User: What surface does this minibinder cover on its target, a methyl-accepting chemotaxis protein from Weissella cibaria?

Target sequence: MLEASQELSAPLADVTQQLNQLTHSITKSNKNISEDFTAMKDALERNNFAVLELVQNVENLMNQLRR

Starting binder: MKDWKKFIKNQKKQYKNAEKILDELEDELDEPAKEILKEIKKLIKKIIKLQKKVLDTPDPEDIKEILKIIIEIQKPLATLLAIFLKILKKKKKK

Predicted starting complex, target first:
């Protein structure tokens, strides 16, 4: 019983440490993604609007040239 | 993250429409405007490809690359507009 308990305790402590490290890494990764996406969403919205307005202006001017 | 997917999906739809508009214009252009339009279409195809990738496997580095290209494409678009404005200005003088 004592030897079996020691054998199980060492592997369980190791697995527990690995699970704690994995949980921490996942939590940190999720936080970084959320913060990046919020800032990137704002930048994407502003620059996307600029690009699509330029495309529309190209089409409008081309239509004027055809007339 | 679900809202983010809807946002990228909507943006991709807008860029697919932009690609269609530019495809219809390419055959009507002479150099240098035609080469500039080809560059713009190449950049739009890169944007759409990355948007598809992000929708499948979210990756902040791919989103940063999309933004880089969206900023990069604005100069050739502005140049194309300047060419069209010059042509229109010549047309008005006649």
């Amino acid at each position: 019983m004592l030897e079996a308990s020691q054998e199980l305790s060492a592997p369980l402590a190791d697995v527990t440490q690995q699970l704690n490290q994995l949980t921490h890494s996942i939590t940190k990764s999720n936080k970084n993604i959320s913060e990046d996406f919020t800032a990137m969403k704002d930048a994407l919205e502003r620059n996307n609007f600029a690009v699509l307005e330029l495309v529309q202006n190209v089409e409008n001017l081309m239509n004027q040239l055809r007339r | 993250m679900k809202d983010w997917k809807k946002f990228i999906k909507n943006q991709k739809k807008q860029y697919k429409n932009a690609e269609k508009i530019l495809d219809e214009l390419e055959d009507e252009l002479d150099e240098p405007a035609k080469e500039i339009l080809k560059e713009i279409k190449k950049l739009i195809k890169k944007i759409i490809k990355l948007q598809k990738k992000v929708l499948d496997t979210p990756d902040p580095e791919d989103i940063k690359e999309i933004l880089k290209i969206i900023i990069e494409i604005q100069k050739p678009l502005a140049t194309l507009l300047a060419i069209f404005l010059k042509i229109l200005k010549k047309k008005k003088k006649k």

Advisor: It covers a long helical face, from the target's Phe37 to Arg66, mostly nonpolar but interrupted by Asn47 and Asn48. The binder's first and third helices lie along it. All structures and binding outcomes here are computed, and none comes from an assay.

User: Each trial alters the parent, the best binder so far. Summarise the binding consequence of p.Ile71Val with p.Leu77Ala.

Advisor: Predicted binding is essentially unaltered, so the parent stays. In the third helix, position 71 gives up a marginal contact with the target's Asn47, while Ala77 keeps Leu54 but loses Val55. New packing elsewhere may compensate.

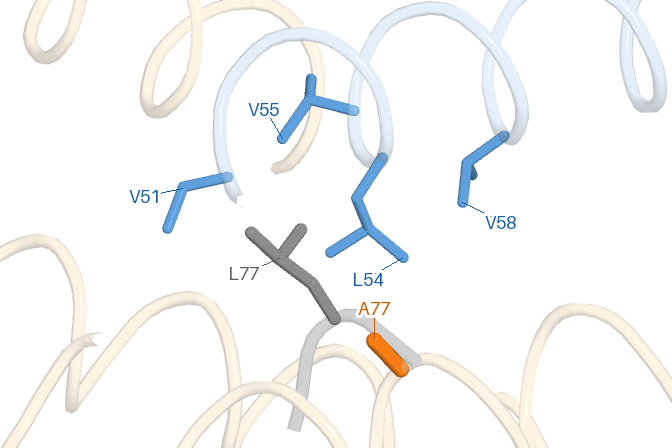
Replacement p.Leu77Ala beside target Val51, Leu54, Val55 and Val58, with the old side chain gray, the new one orange and target residues blue. The close-ups each come from a single predicted structure, whose polar contacts are dashed; only those that persist from model to model count as bonds in the text.

User: What consequence do p.Leu22Val and p.Leu77His have?

Advisor: Predicted binding becomes much weaker, and the parent stays. Leu22, in the first helix, only grazes the target's Val55 and Val58, while Leu77 rests on Leu54 and Val55. No reliable pose emerges, but polar histidine may suit that greasy patch poorly.

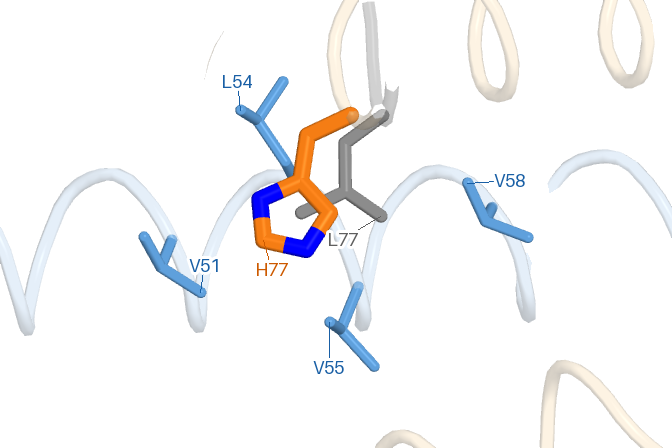
Replacement p.Leu77His on the parent's pose, near target Val51, Leu54, Val55 and Val58.

User: Can you tell me whether p.Pro60Glu with p.Leu67Ser damages the interface?

Advisor: Yes, predicted binding suffers, and the pair is dropped. Pro60 has no lasting target contact, whereas Leu67, in the third helix, nestles among the target's Met40, Ala43, Leu44 and Asn47. The variant's placement is uncertain, but small, polar serine probably cannot fill that space.

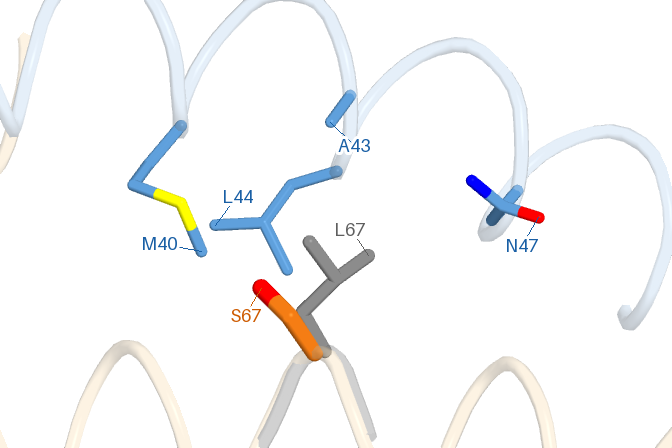
Replacement p.Leu67Ser on the parent's pose, near target Met40, Ala43, Leu44 and Asn47.

User: Summarise the effect of p.Leu67Gly with p.Ile71Ser.

Advisor: Reduced binding is predicted, without a dependable pose, so neither is kept. Glycine removes the side chain facing the target's Met40 and Leu44 and tends to destabilise helices. Losing the neighbouring isoleucine may add to the cost.

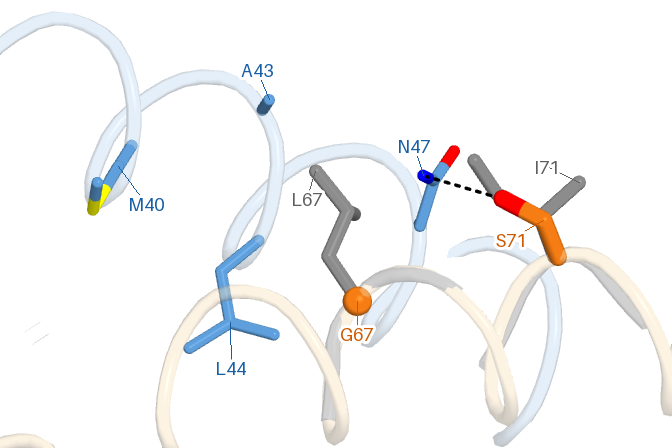
Replacements p.Leu67Gly and p.Ile71Ser near target Met40, Ala43, Leu44 and Asn47.

User: What do p.Leu22Lys and p.Gln74Glu do to binding?

Advisor: Predicted binding weakens greatly, and both are discarded. The binder's Gln74 hydrogen bonds to the target's Asn47 and lies against Val51 and Leu54. The variant cannot be placed reliably, though both replacements would bring charge near nonpolar surface, where shedding water is costly.

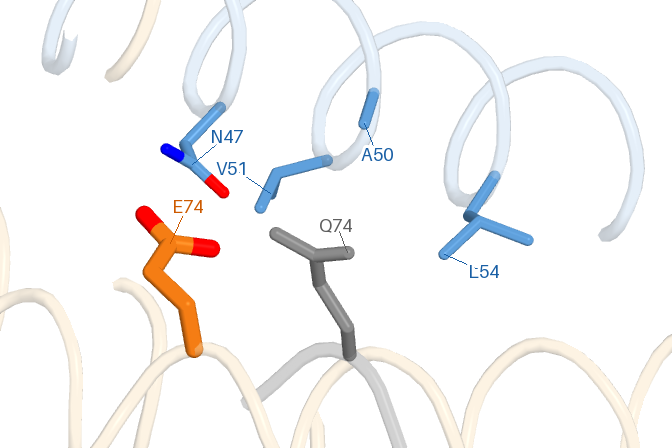
Replacement p.Gln74Glu on the parent's pose, near target Asn47, Ala50, Val51 and Leu54.

User: Does p.Leu67Lys with p.Leu81Phe harm the interface?

Advisor: Yes, binding is expected to suffer, and the parent stands. Leu81, midway along the third helix, meets the target's Leu54, Asn57, Val58 and Leu61. With no trustworthy pose, either a crowded ring there or a charge beside the target's Met40 could be responsible.

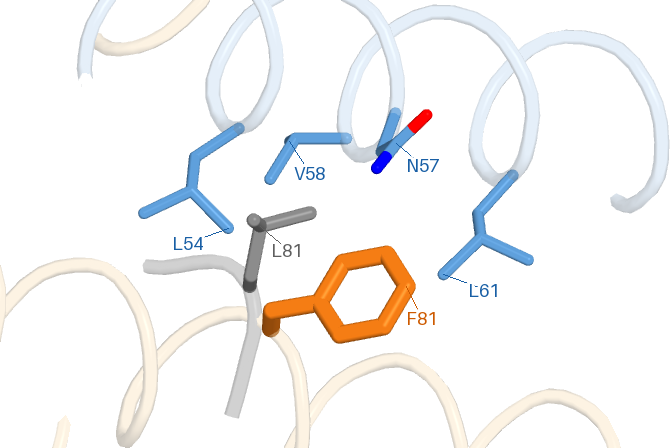
Replacement p.Leu81Phe near target Leu54, Asn57, Val58 and Leu61.

User: Summarise the consequence of p.Ile73Ala with p.Leu88Ile.

Advisor: Predicted binding is about the same, and the parent remains. Ala73 lets go of the target's Val51, which the binder's Ile70 picks up. Late in the third helix, Ile88 keeps the target's Leu65 and adds Leu61 and Gln64, so gains may balance losses.

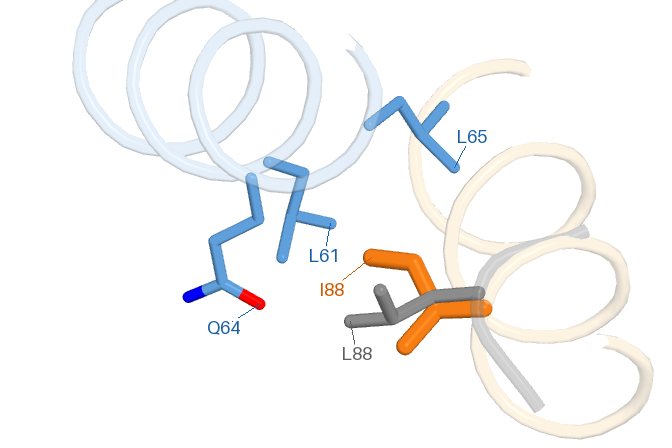
Replacement p.Leu88Ile near target Leu61, Gln64 and Leu65.

User: What consequence do p.Lys75Gln and p.Leu85Ile have?

Advisor: Predicted binding becomes stronger, making this the new parent. Position 75 has no steady target contact before or after. Leu85 touches the target's Leu61, while Ile85 also reaches Leu54 and Val58. Branched isoleucine may fit this nonpolar patch better, although the binder also shifts, changing contacts elsewhere.

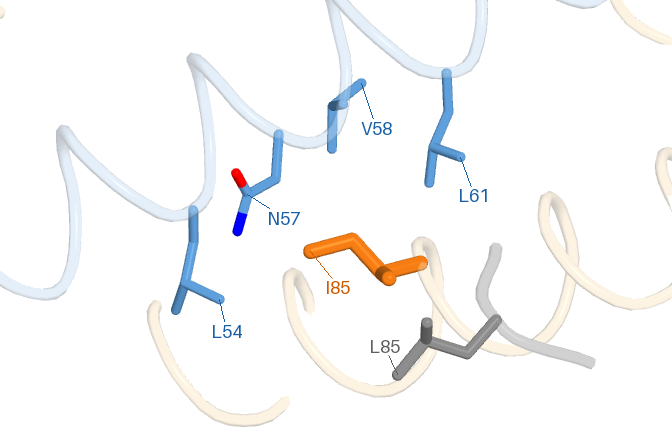
Replacement p.Leu85Ile, with the old binder laid onto the new pose, near target Leu54, Asn57, Val58 and Leu61.

User: Would p.Gln14Leu with p.Lys64Glu damage the interface?

Advisor: Yes, modelled binding suffers, and the pair is dropped. Gln14, in the first helix, hydrogen bonds to the target's Asn48, and Lys64, in the third, forms a salt bridge with Asp36. No firm pose results, but leucine cannot make that bond, and glutamate would face a like charge.

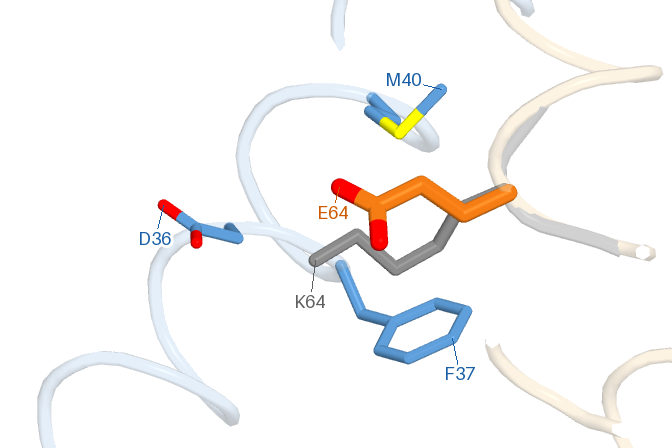
Replacement p.Lys64Glu on the parent's pose, near target Asp36, Phe37 and Met40.

User: Summarise the effect of p.Leu81Tyr with p.Ile85Phe.

Advisor: Sharply reduced binding is predicted, so the parent stays. Leu81 now sits on the target's Val51, Leu54 and Val55, with Ile85 a turn along. The variant has no reliable pose, and aromatic rings may be too bulky for these close-fitting sites.

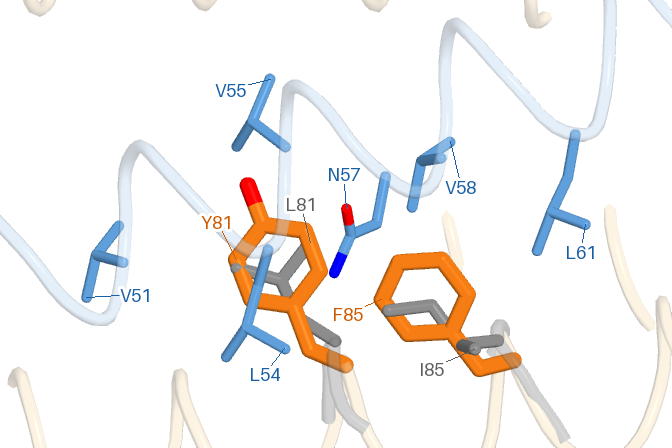
Replacements p.Leu81Tyr and p.Ile85Phe on the parent's pose, near target Val51, Leu54, Val55, Asn57, Val58 and Leu61.

User: What follows from p.Lys68Trp with p.Ala78Val?

Advisor: Predicted binding hardly changes, and neither is kept. Both third-helix positions only brush the target in the parent. Trp68 now rests on the target's Asn30 and Met40, and Val78 on Leu54. Why the added packing brings no benefit is unclear.

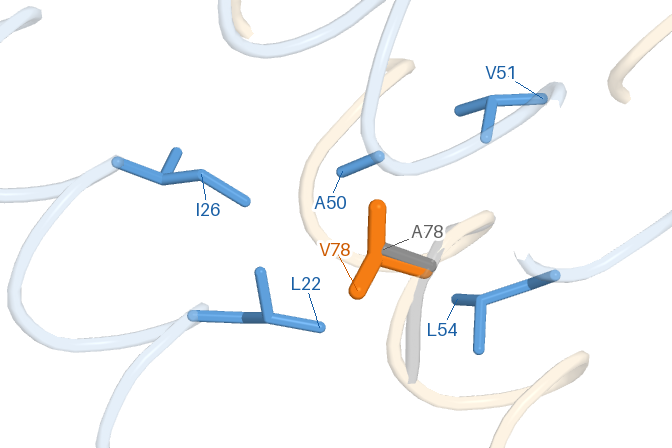
Replacement p.Ala78Val, with the old binder laid onto the new pose, near target Leu22, Ile26, Ala50, Val51 and Leu54.

User: Does p.Ile85Ala with p.Leu88Ala hurt the interface?

Advisor: Yes, predicted binding suffers, and the parent stands. The original side chains together cover the target's Leu54, Val58, Leu61 and Met62. In a shifted pose, Ala85 just grazes Leu61 and Ala88 meets Leu65. Methyl groups seem too short to cover this stretch.

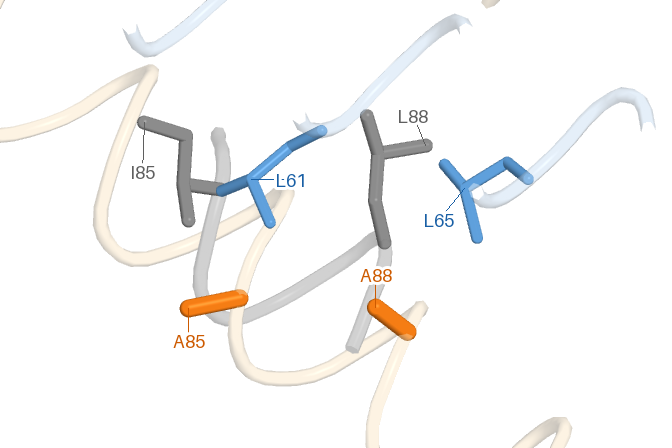
Replacements p.Ile85Ala and p.Leu88Ala, with the old binder laid onto the new pose, near target Leu61 and Leu65.

User: Summarise the consequence of p.Leu77Met with p.Ile85Phe.

Advisor: Greatly reduced binding is predicted, with no dependable pose, and both are discarded. The parent's Leu77 rests on the target's Val51. Phe85 appears in another large loss, which suggests crowding near the target's Val58, though methionine may contribute.

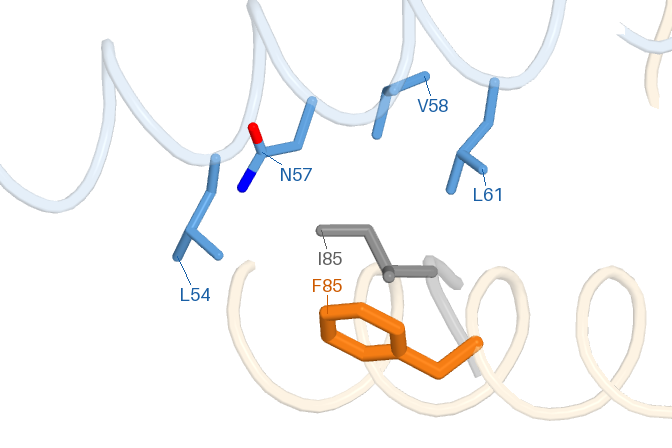
Replacement p.Ile85Phe on the parent's pose, near target Leu54, Asn57, Val58 and Leu61.

User: What consequence do p.Met1Ser and p.Lys92Leu have?

Advisor: Predicted binding becomes stronger, and this becomes the parent. Ser1 gives up a faint contact with the target's Phe37. At the end of the third helix, Leu92 trades lysine's hydrogen bond to the target's Gln64 for packing against it, and keeps Leu65. A nonpolar side chain plausibly suits that leucine neighbour better.

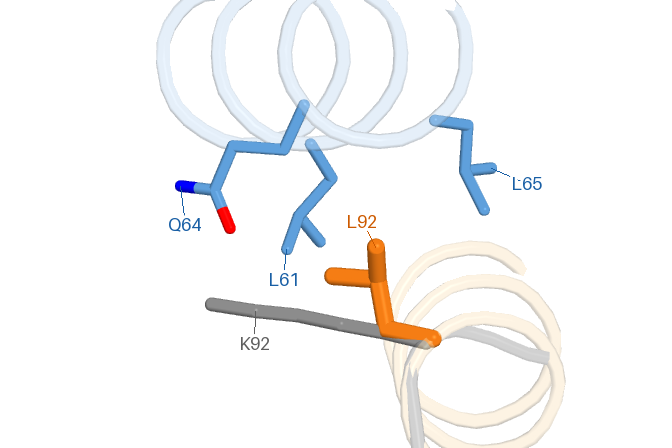
Replacement p.Lys92Leu near target Leu61, Gln64 and Leu65.

User: Can you tell me whether p.Gln14Ile with p.Lys91Trp damages the interface?

Advisor: Yes, predicted binding suffers badly, so the parent stays. Isoleucine cannot keep Gln14's hydrogen bond to the target's Asn48, and tryptophan adds bulk where Lys91 meets Leu65. Without a credible pose, either could be the cause.

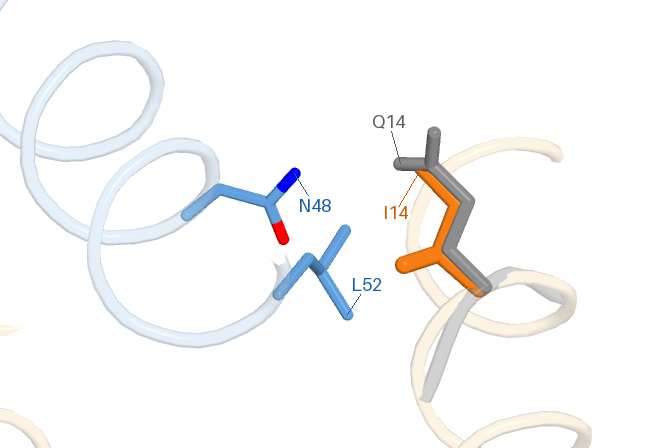
Replacement p.Gln14Ile on the parent's pose, near target Asn48 and Leu52.

User: Summarise the effect of p.Lys68Arg with p.Ile85His.

Advisor: Reduced binding is predicted, and neither is kept. Arg68 loosens lysine's contact with the target's Met40. His85 retains the target's Asn57 and Leu61 but loses Leu54 and Val58, suggesting that a flat, polar ring fits less well than isoleucine.

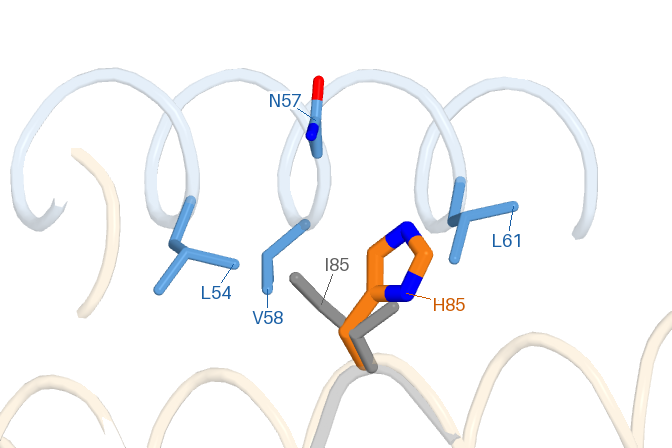
Replacement p.Ile85His near target Leu54, Asn57, Val58 and Leu61.

User: What do p.Leu25Asp and p.Asp56Ala do to binding?

Advisor: Predicted binding strengthens, giving a new parent. Asp25, in the loop after the first helix, abandons leucine's contact with the target's Met62, and position 56, in the second helix, stays off the interface. The binder's Leu22 gains the target's Val58 and Leu92 gains Leu61, but Glu28 loses its salt bridge to Arg66. These contacts do not readily explain the improvement.

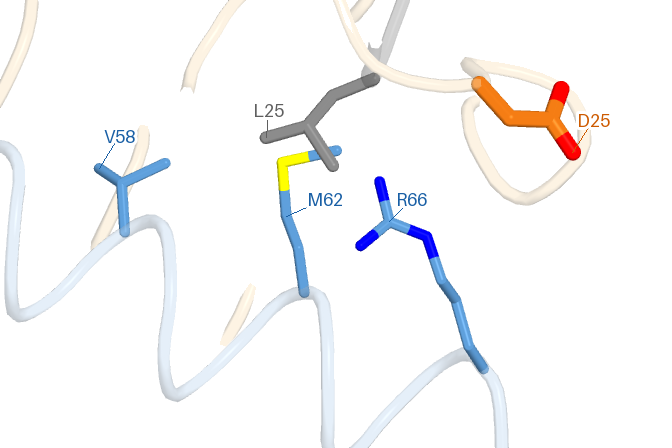
Replacement p.Leu25Asp near target Val58, Met62 and Arg66.

User: Would p.Asp25Trp with p.Leu67Trp harm the interface?

Advisor: Yes, predicted binding suffers, and the parent remains. Trp25 newly reaches the target's Met62, Asn63 and Arg66, while Trp67 adds Lys41 to leucine's Phe37, Met40 and Leu44. However, the binder's Ile21 and Leu22 lose the target's Val55, so the large rings may prop the helices apart.

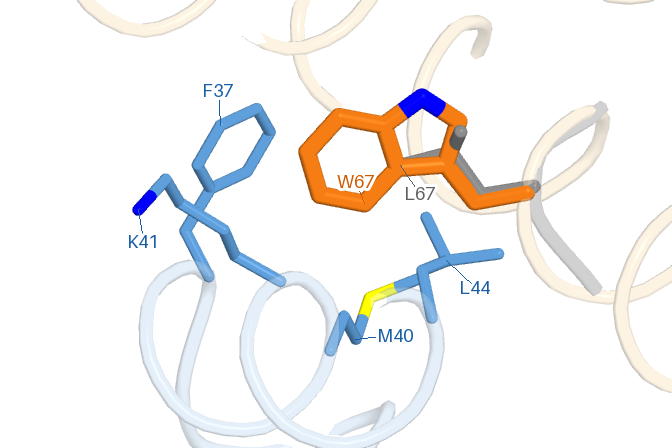
Replacement p.Leu67Trp, with the old binder laid onto the new pose, near target Phe37, Met40, Lys41 and Leu44.

User: Summarise the consequence of p.Gln14Asp with p.Ala78Ile.

Advisor: Enhanced binding is predicted, and both are carried forward. Gln14 has only packing with the target's Leu52 in this parent; Asp14 keeps it and hydrogen bonds to Asn48, although other binder residues lose their bonds to that asparagine. Ile78 fills out against the target's Asn47, Ala50, Val51 and Leu54, where alanine makes only glancing contact. Either change could account for the gain.

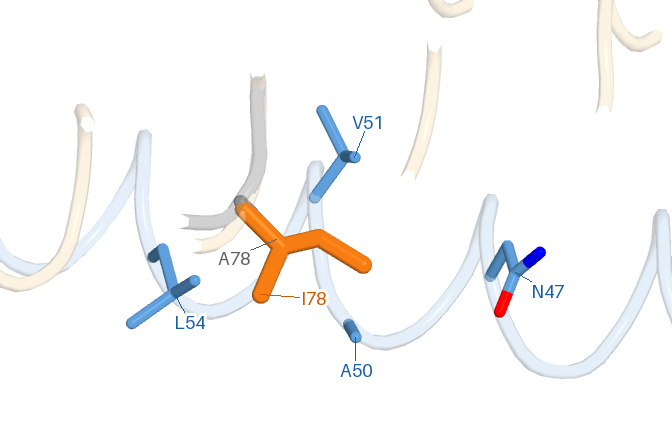
Replacement p.Ala78Ile, with the old binder laid onto the new pose, near target Asn47, Ala50, Val51 and Leu54.

User: Which design is best overall, and what does this target want?

Advisor: The best combines p.Met1Ser, p.Gln14Asp, p.Leu25Asp, p.Asp56Ala, p.Lys75Gln, p.Ala78Ile, p.Leu85Ile and p.Lys92Leu. Its predicted binding is far better than the starting binder's, and its interface is modelled with confidence.

Final binder: SKDWKKFIKNQKKDYKNAEKILDEDEDELDEPAKEILKEIKKLIKKIIKLQKKVLATPDPEDIKEILKIIIEIQQPLITLLAIFIKILKKKLKK

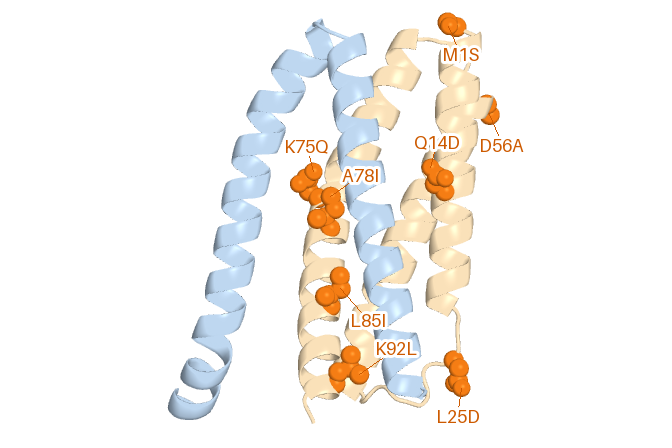
The whole final complex, with the target pale blue, the binder pale orange and side chains that differ from the start as orange spheres.

Because replacements come in pairs, individual roles remain inferences. The predictions favor medium-sized aliphatic side chains along the binder's third helix: Leu67 against the target's Phe37, Met40 and Leu44, then Ile78, Leu81, Ile85, Leu88 and Leu92 along the stretch from Ala50 to Leu65. In the first helix, Trp4 and Phe7, never varied, cover the target's Lys41 and Leu44, while Leu22 rests on Val55 and Val58.

At the polar interruption, the predictions favor hydrogen-bonding partners, with the binder's Asp14 facing the target's Asn48, and Gln74 and Gln75 facing Asn47. They disfavor variants with nonpolar residues at binder position 14, charge at 22, 67 or 74, tiny side chains at 67 or 85, and aromatic rings at 67, 77, 81 or 85.